# Antibody Fv variants against flagellar FliJ

The target is the flagellar FliJ protein of Alphaproteobacteria: MNRSHESLIRLARFKVEGLQKQMAELDRARGSLGRKADELEQDVQREQEAAAADPQSGAAYGAYAKAVIERRENIKRSLNEVDEQAEAMRADLRAAFEELKKYELLEERRKARDRAAAQKSENDELDEAGSRMAG

The starting Fv, with heavy (HC) and light (LC) chains each numbered sequentially, is: VH: QVELVQSGAEVKKPGESLKISCKGSGYTFTSYRIGWVRQAPGKGLEWMGIIWPLLDFIRYSPSFQGQVTISADKSISTAYLQWSSLKASDTAMYYCATLKLANLALDYWGQGTLVTVSS VL: DIALTQPASVSGSPGQSITISCTGTSSDPGIEFIFSWYQQHPGKAPKLMIYDVSKRPSGVSNRFSGSKSGNTASLTISGLQAEDEADYYCSSFLYSNFTNVFGGGTKLTVL

This is the structural model for those sequences.
Amino acid sequence: MNRSHESLIRLARFKVEGLQKQMAELDRARGSLGRKADELEQDVQREQEAAAADPQSGAAYGAYAKAVIERRENIKRSLNEVDEQAEAMRADLRAAFEELKKYELLEERRKARDRAAAQKSENDELDEAGSRMAG
Amino acid sequence: QVELVQSGAEVKKPGESLKISCKGSGYTFTSYRIGWVRQAPGKGLEWMGIIWPLLDFIRYSPSFQGQVTISADKSISTAYLQWSSLKASDTAMYYCATLKLANLALDYWGQGTLVTVSS
Amino acid sequence: DIALTQPASVSGSPGQSITISCTGTSSDPGIEFIFSWYQQHPGKAPKLMIYDVSKRPSGVSNRFSGSKSGNTASLTISGLQAEDEADYYCSSFLYSNFTNVFGGGTKLTVL
Repeated sequence: MNRSHESLIRLARFKVEGLQKQMAELDRARGSLGRKADELEQDVQREQEAAAADPQSGAAYGAYAKAVIERRENIKRSLNEVDEQAEAMRADLRAAFEELKKYELLEERRKARDRAAAQKSENDELDEAGSRMAG
Repeated sequence: QVELVQSGAEVKKPGESLKISCKGSGYTFTSYRIGWVRQAPGKGLEWMGIIWPLLDFIRYSPSFQGQVTISADKSISTAYLQWSSLKASDTAMYYCATLKLANLALDYWGQGTLVTVSS
Repeated sequence: DIALTQPASVSGSPGQSITISCTGTSSDPGIEFIFSWYQQHPGKAPKLMIYDVSKRPSGVSNRFSGSKSGNTASLTISGLQAEDEADYYCSSFLYSNFTNVFGGGTKLTVL
């Protein structure tokens, strides 16, 4: 009795699906960081306009500008980290797909061997039956 | 070289607060998730929860939801586990460990922090 | 709704092979368990021995092997040695809710 690779295929497929779900989390995080960057730039524009309209608010703008620089750098660093993880995870996903394909190929070859054995047994029965009838 | 170094042993009384730490080095801190594992004296390993510091993504075991707080500070590569009000039943060894998603396993473990809560 | 069940203890003699089982149960029939195994000596942190059902991390002896049939994982230790005496835990991580679970542990005694 040949061993089936079905459980290995199910396990490998489950791993691929899990990694795909994690990629979607990274994509969502990237989108959220992008929205935070856009919101920051809109806030900067509003504060620049307020500072230009009121000379007394210009001193407070300097402290605000320092905070903005720090926030921009933090968002950029987070985006870079997300992108690095996404690249690494694509490599992991590619490896998981290759493993799945390997097990699918092994199972395909096992099924081919089983069909060949069944065909031989049927042929042997037909040859025996034909020999009996001939005799 | 991945290392996780945990804060030292603690002796506390019931009702006190506590925050223990797990500092990572030798890798990009945000590239791994950090899991917390409890082990009561003479007992088995219990999963407490996980944090992905990159995203501040936290998931608790149902047994520990609302019982502890997991957090991290990326700027110093440190994860935390904290209690607002300790109970005697919190006496245990607490481990942090890294999880890489491709492996789905806890690769590198801290040395553990023994927490003793007694009157 | 998920649990991993291990025998409380197993024993063997030096040079023999032993197998520790771990059976996963879940109320969700679509769950696939991705098993890992940890070794823990007294007073030490656990050490990862097997991940992804059957893979060994670098530095783990090839005397340790893992396998799975259905929802039951097996850790096999061949050529049993005195230093193998430890507690062994199976574990499975679930992508769906980012939750991990441990079995209750198995104490291996080397006679």

All structures and outcomes here come from comparing computed predictions, and none has been measured.

1. In the HC W52M variant, the binder's predicted hold on the target is weaker. This CDR-H2 tryptophan lies against target L26 and Q85, and with methionine in its place the Fv cannot be positioned reliably. A thin, flexible side chain is probably a poor substitute for the broad indole face. The starting design remains the parent sequence.

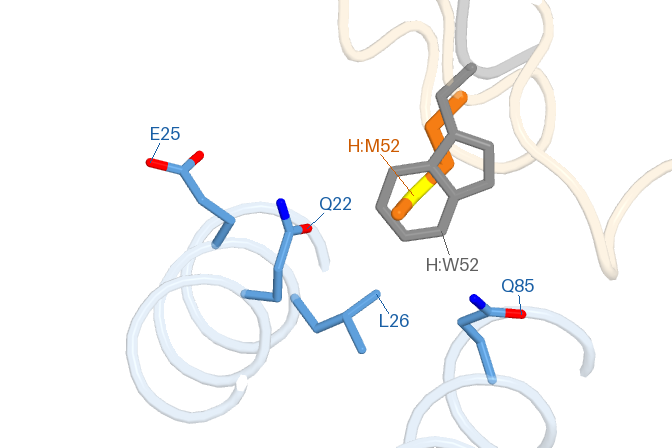
HC W52M beside target Q22, E25, L26 and Q85, with the old side chain gray, the new one orange and target residues blue. Only one of the repeated predictions is pictured each time, with dashes for its possible hydrogen bonds; only those that persist from model to model count as bonds in the text.

2. On this prediction, HC S31M with LC E32K/K55V would make binding weaker. In the parent, HC S31 grazes target Q85, LC E32 pairs with target R10 and rests on F14, and LC K55 pairs with target E99 while sitting near the like-charged K15. The variant has no dependable pose and is dropped. Putting lysine opposite an arginine is a plausible culprit, but that change is not isolated.

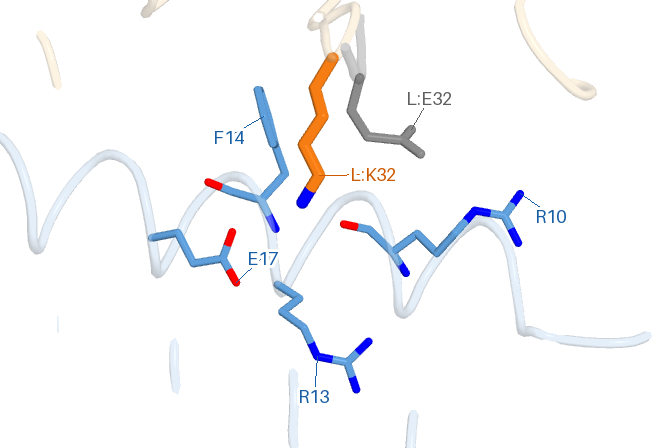
LC E32K, laid onto the parent's pose, with target R10, R13, F14 and E17.

3. Per the model, binding after HC W52V/A102R with LC S96E moves downward relative to the parent sequence, which is retained. Besides removing the tryptophan, this replaces a CDR-H3 alanine that sits against target D92 and hydrogen-bonds to K15 through the backbone. LC S96 only brushes target K21. Both new charges look complementary on paper, but the docking is too uncertain to show whether either finds a partner.

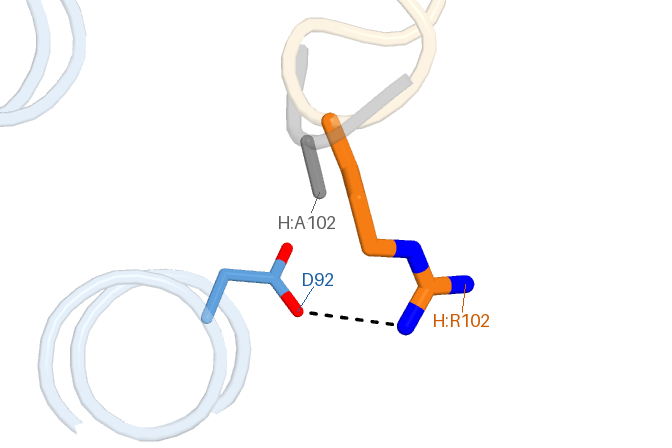
HC A102R with target D92.

4. In the HC L101P variant, the modelled hold on the target is much stronger. The CDR-H3 leucine simply leans on target Q22, whereas the proline variant makes a backbone hydrogen bond to it. LC D52 also settles against target K15 and escapes the like charge of E99, while LC F98 meets target K21. Proline may fix the loop in a shape that seats both chains better. This becomes the parent sequence.

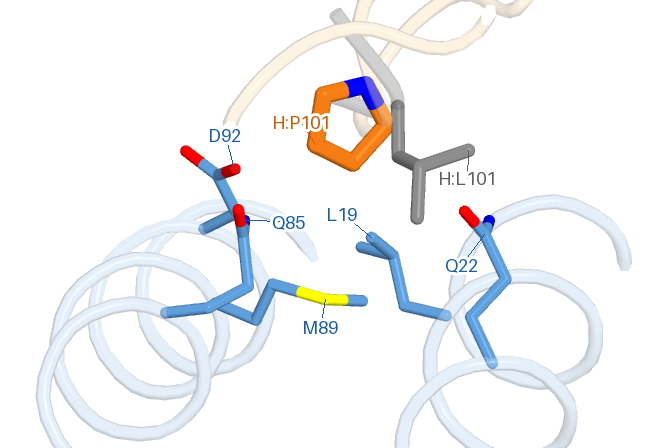
HC L101P with target L19, Q22, Q85, M89 and D92.

5. HC L55N would, on this prediction, weaken binding. The CDR-H2 leucine covers target E25, L26 and A29, but asparagine only skims E25 and A29, and HC W52 loses its contact with target Q22. A polar amide seems ill suited to this largely aliphatic patch, so the leucine stays.

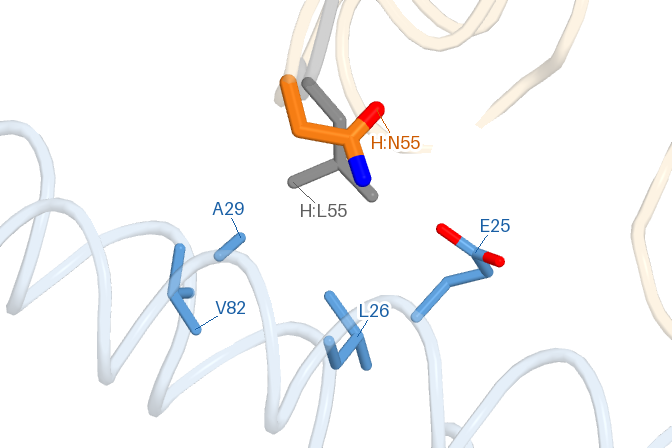
HC L55N with target E25, L26, A29 and V82.

6. Computed binding after HC W52L falls far below that of the parent sequence. The tryptophan here spans target Q22, L26 and M89, and the leucine variant yields no trustworthy pose. Hydrophobicity alone is apparently not enough, and the size and flatness of the ring probably matter. The tryptophan is kept.

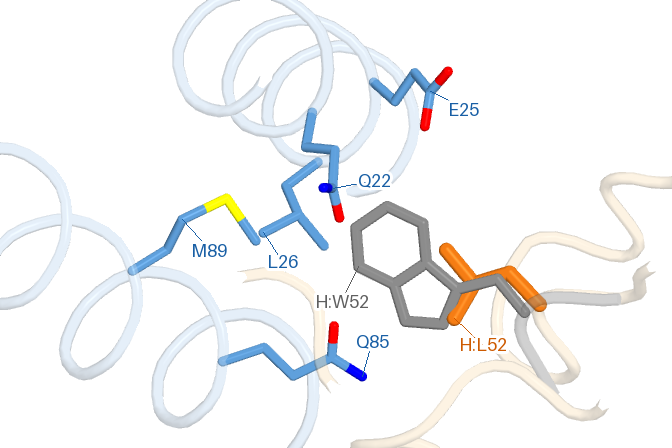
HC W52L with target Q22, E25, L26, Q85 and M89.

7. In the variant combining HC T30Q/R33Y with LC F98V, the predicted hold is essentially unchanged. In CDR-H1, tyrosine keeps the arginine's hydrogen bond to target Q22 and adds packing, while HC position 30 trades a glancing contact with target Q85 for one with E81. HC S31 gains a hydrogen bond to target Q85, but the LC valine gives up the phenylalanine's contacts with target K21 and Q22. Gains and losses may cancel, and the parent sequence stands.

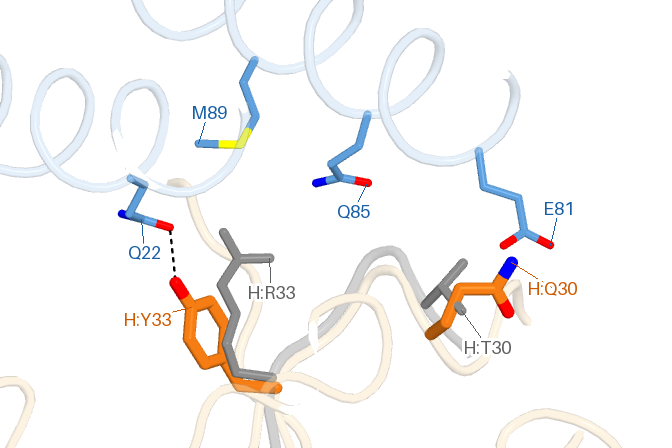
HC T30Q/R33Y with target Q22, E81, Q85 and M89.

8. On this prediction, HC R33W would make binding stronger. Tryptophan preserves the hydrogen bond to target Q22 and also lies against that residue, and HC S31 again picks up a hydrogen bond to target Q85. LC K55 is no longer close to the positive target K15, although LC V53 leaves target L11. Indole offers both a donor and a flat surface, which plausibly suits a glutamine. The change is carried forward.

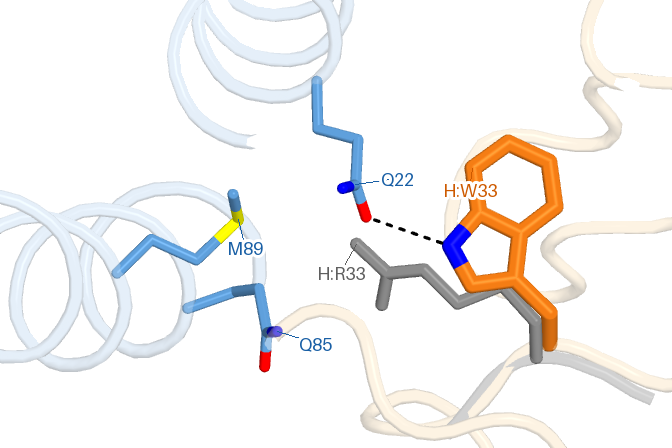
HC R33W with target Q22, Q85 and M89.

9. Per the model, binding after HC S31T/L54I/N103L drops sharply from the parent sequence. The threonine still engages target Q85, through packing and a backbone hydrogen bond. The isoleucine keeps target E81 and Q85 but misses V82, and the new CDR-H3 leucine loses a marginal contact with target K15. LC F98 also comes off target Q22. These modest differences do not readily explain so large a fall, and none of the changes is kept.

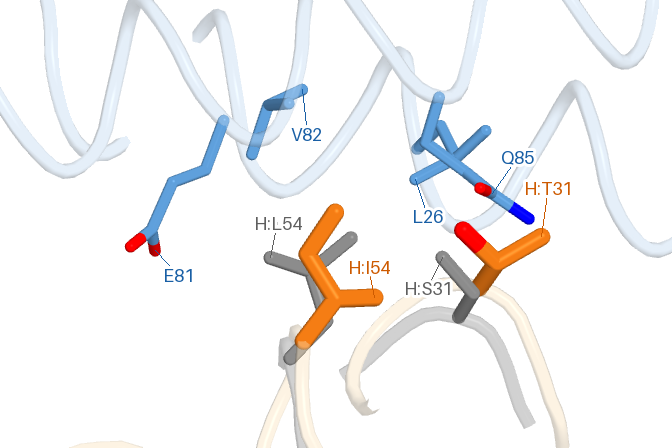
HC S31T/L54I with target L26, E81, V82 and Q85.

10. In the HC L54V/L55I/F57L variant, the binder's expected hold is stronger. Within CDR-H2, valine keeps target E81 and V82 while releasing Q85, isoleucine adds target A29 to E25 and L26, and leucine replaces phenylalanine against target E25. Framework HC K74 gains a hydrogen bond to target S78, HC S31 gains a backbone one to target Q85, and LC F98 reaches target E25. The loop may fit the helical surface more closely, though no single change can take the credit. All three enter the parent sequence.

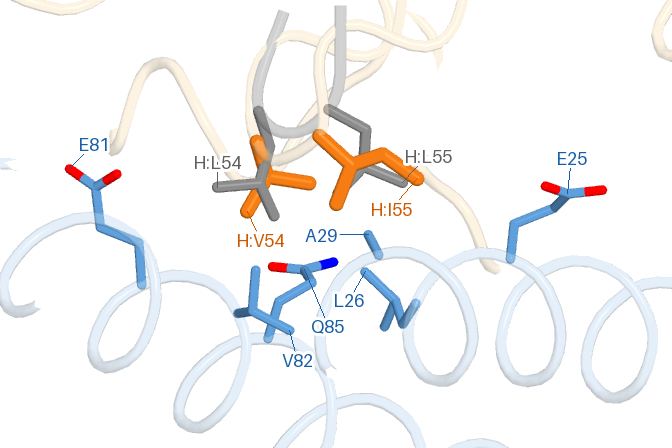
HC L54V/L55I with target E25, L26, A29, E81, V82 and Q85.

11. HC A102W with LC S96E/F98E is predicted to make binding much weaker. The tryptophan reaches target K15, L19 and D92 but forfeits the alanine's backbone hydrogen bond to K15. In CDR-L3, LC E96 gains a backbone hydrogen bond to target K21, while LC E98 merely grazes that lysine, where phenylalanine covers target K21, Q22 and E25. Despite a new salt bridge from HC R59 to target E25, the wider interface frays: HC W33 loses its hydrogen bond to target Q22, and HC I55 leaves target L26. Added bulk or lost aromatic packing could be responsible, and the variant is set aside.

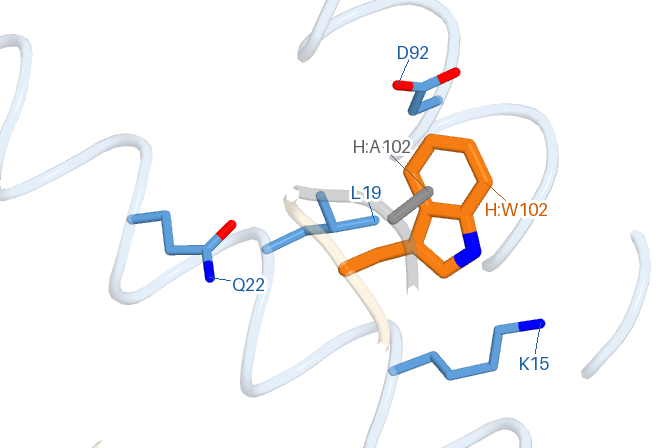
HC A102W with target K15, L19, Q22 and D92.

12. Modelled binding after HC V54P moves steeply downward from the parent sequence. Proline touches target Q85 instead of E81 and V82. HC T30 gains a backbone hydrogen bond to target Q85, but those from HC S31 to target Q85 and from HC A102 to target K15 disappear. The constrained backbone probably reshapes CDR-H2 and shifts the Fv, so valine remains.

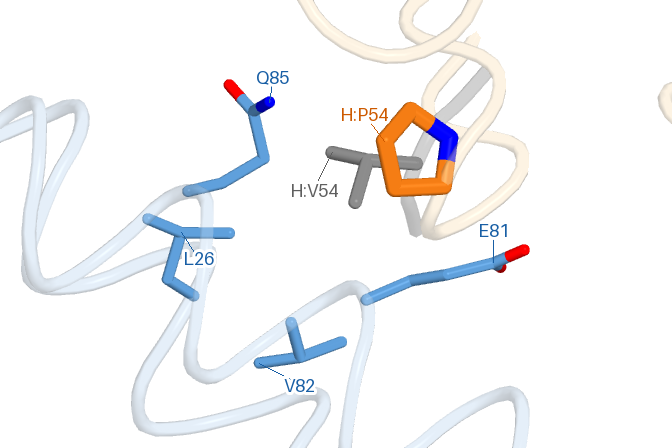
HC V54P with target L26, E81, V82 and Q85.

13. In the HC I55N variant, the predicted hold on the target is far weaker. Isoleucine sits across target E25, L26 and A29, whereas the asparagine variant cannot be placed with confidence. Asparagine has now fared worse than both leucine and isoleucine, which points to a need for a nonpolar side chain here. Isoleucine is retained.

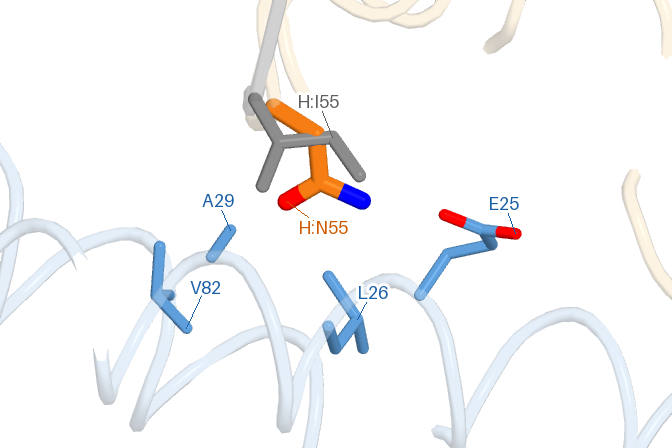
HC I55N, laid onto the parent's pose, with target E25, L26, A29 and V82.

14. On this prediction, LC S96N would leave binding about the same. Serine and asparagine both make only a fringe contact with target K21, so this CDR-L3 position seems to contribute little with either. LC E32 loses its packing against target F14 at no evident cost. The parent sequence is unchanged.

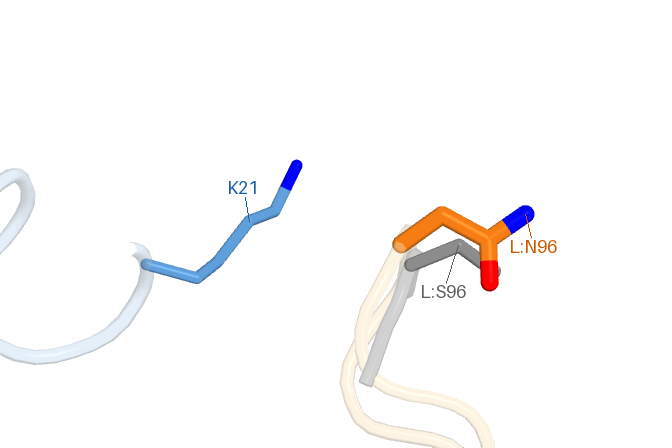
LC S96N with target K21.

15. Per the model, binding after HC T30H moves neither up nor down appreciably. Histidine rests against target E81, where threonine only skirts E81 and Q85, and HC N103 gains a hydrogen bond to target K15. In exchange, HC K74 loses its bond to target S78 and LC E32 comes off target F14. The trade appears even, and the change is not adopted.

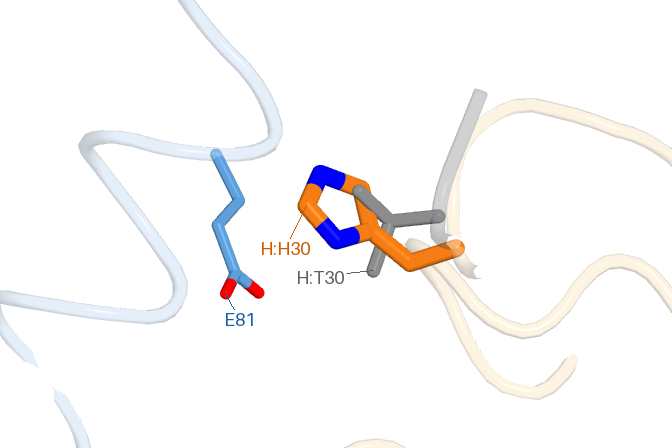
HC T30H with target E81.

The best design overall is variant 10, which carries HC R33W/L54V/L55I/F57L/L101P with the original LC and is predicted to bind far better than the start: VH: QVELVQSGAEVKKPGESLKISCKGSGYTFTSYWIGWVRQAPGKGLEWMGIIWPVIDLIRYSPSFQGQVTISADKSISTAYLQWSSLKASDTAMYYCATLKPANLALDYWGQGTLVTVSS VL: DIALTQPASVSGSPGQSITISCTGTSSDPGIEFIFSWYQQHPGKAPKLMIYDVSKRPSGVSNRFSGSKSGNTASLTISGLQAEDEADYYCSSFLYSNFTNVFGGGTKLTVL

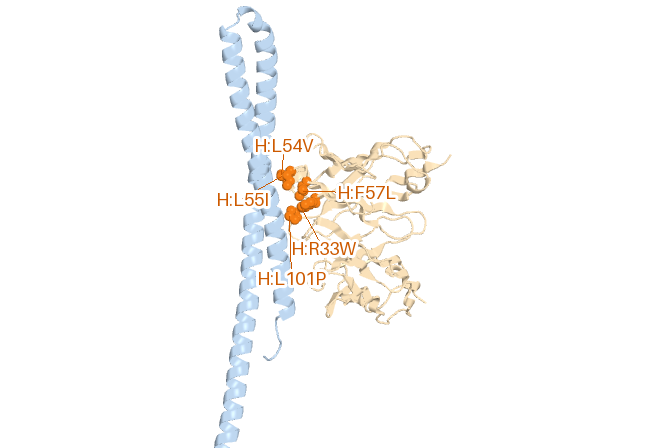
The whole final complex, with the target pale blue, the binder pale orange and the side chains that differ from the start as orange spheres.

On this helical face of FliJ, the predictions favor a binder built around target Q22 and the nonpolar residues nearby. Tryptophan at HC 33 both packs against that glutamine and hydrogen-bonds to it, and proline at HC 101 adds a backbone bond while touching target M89. HC 52 is best left as tryptophan, spanning target Q22, L26, Q85 and M89. HC 55 wants a branched aliphatic side chain against target L26 and A29, with isoleucine doing well alongside valine at HC 54 and leucine at HC 57.

The favored design also keeps salt bridges from LC E32 to target R10 and from LC D52 to target K15, with LC I34, Y95 and F98 lining the helix from target L11 to E25, though none of these positions is tested alone. HC 30 and LC 96 tolerate modest polar changes. The predictions argue against smaller side chains at HC 52, asparagine at HC 55 and proline at HC 54. Bulk at HC 102, a positive charge at LC 32 and an acid at LC 98 also look unfavorable, but that evidence comes only from combined changes.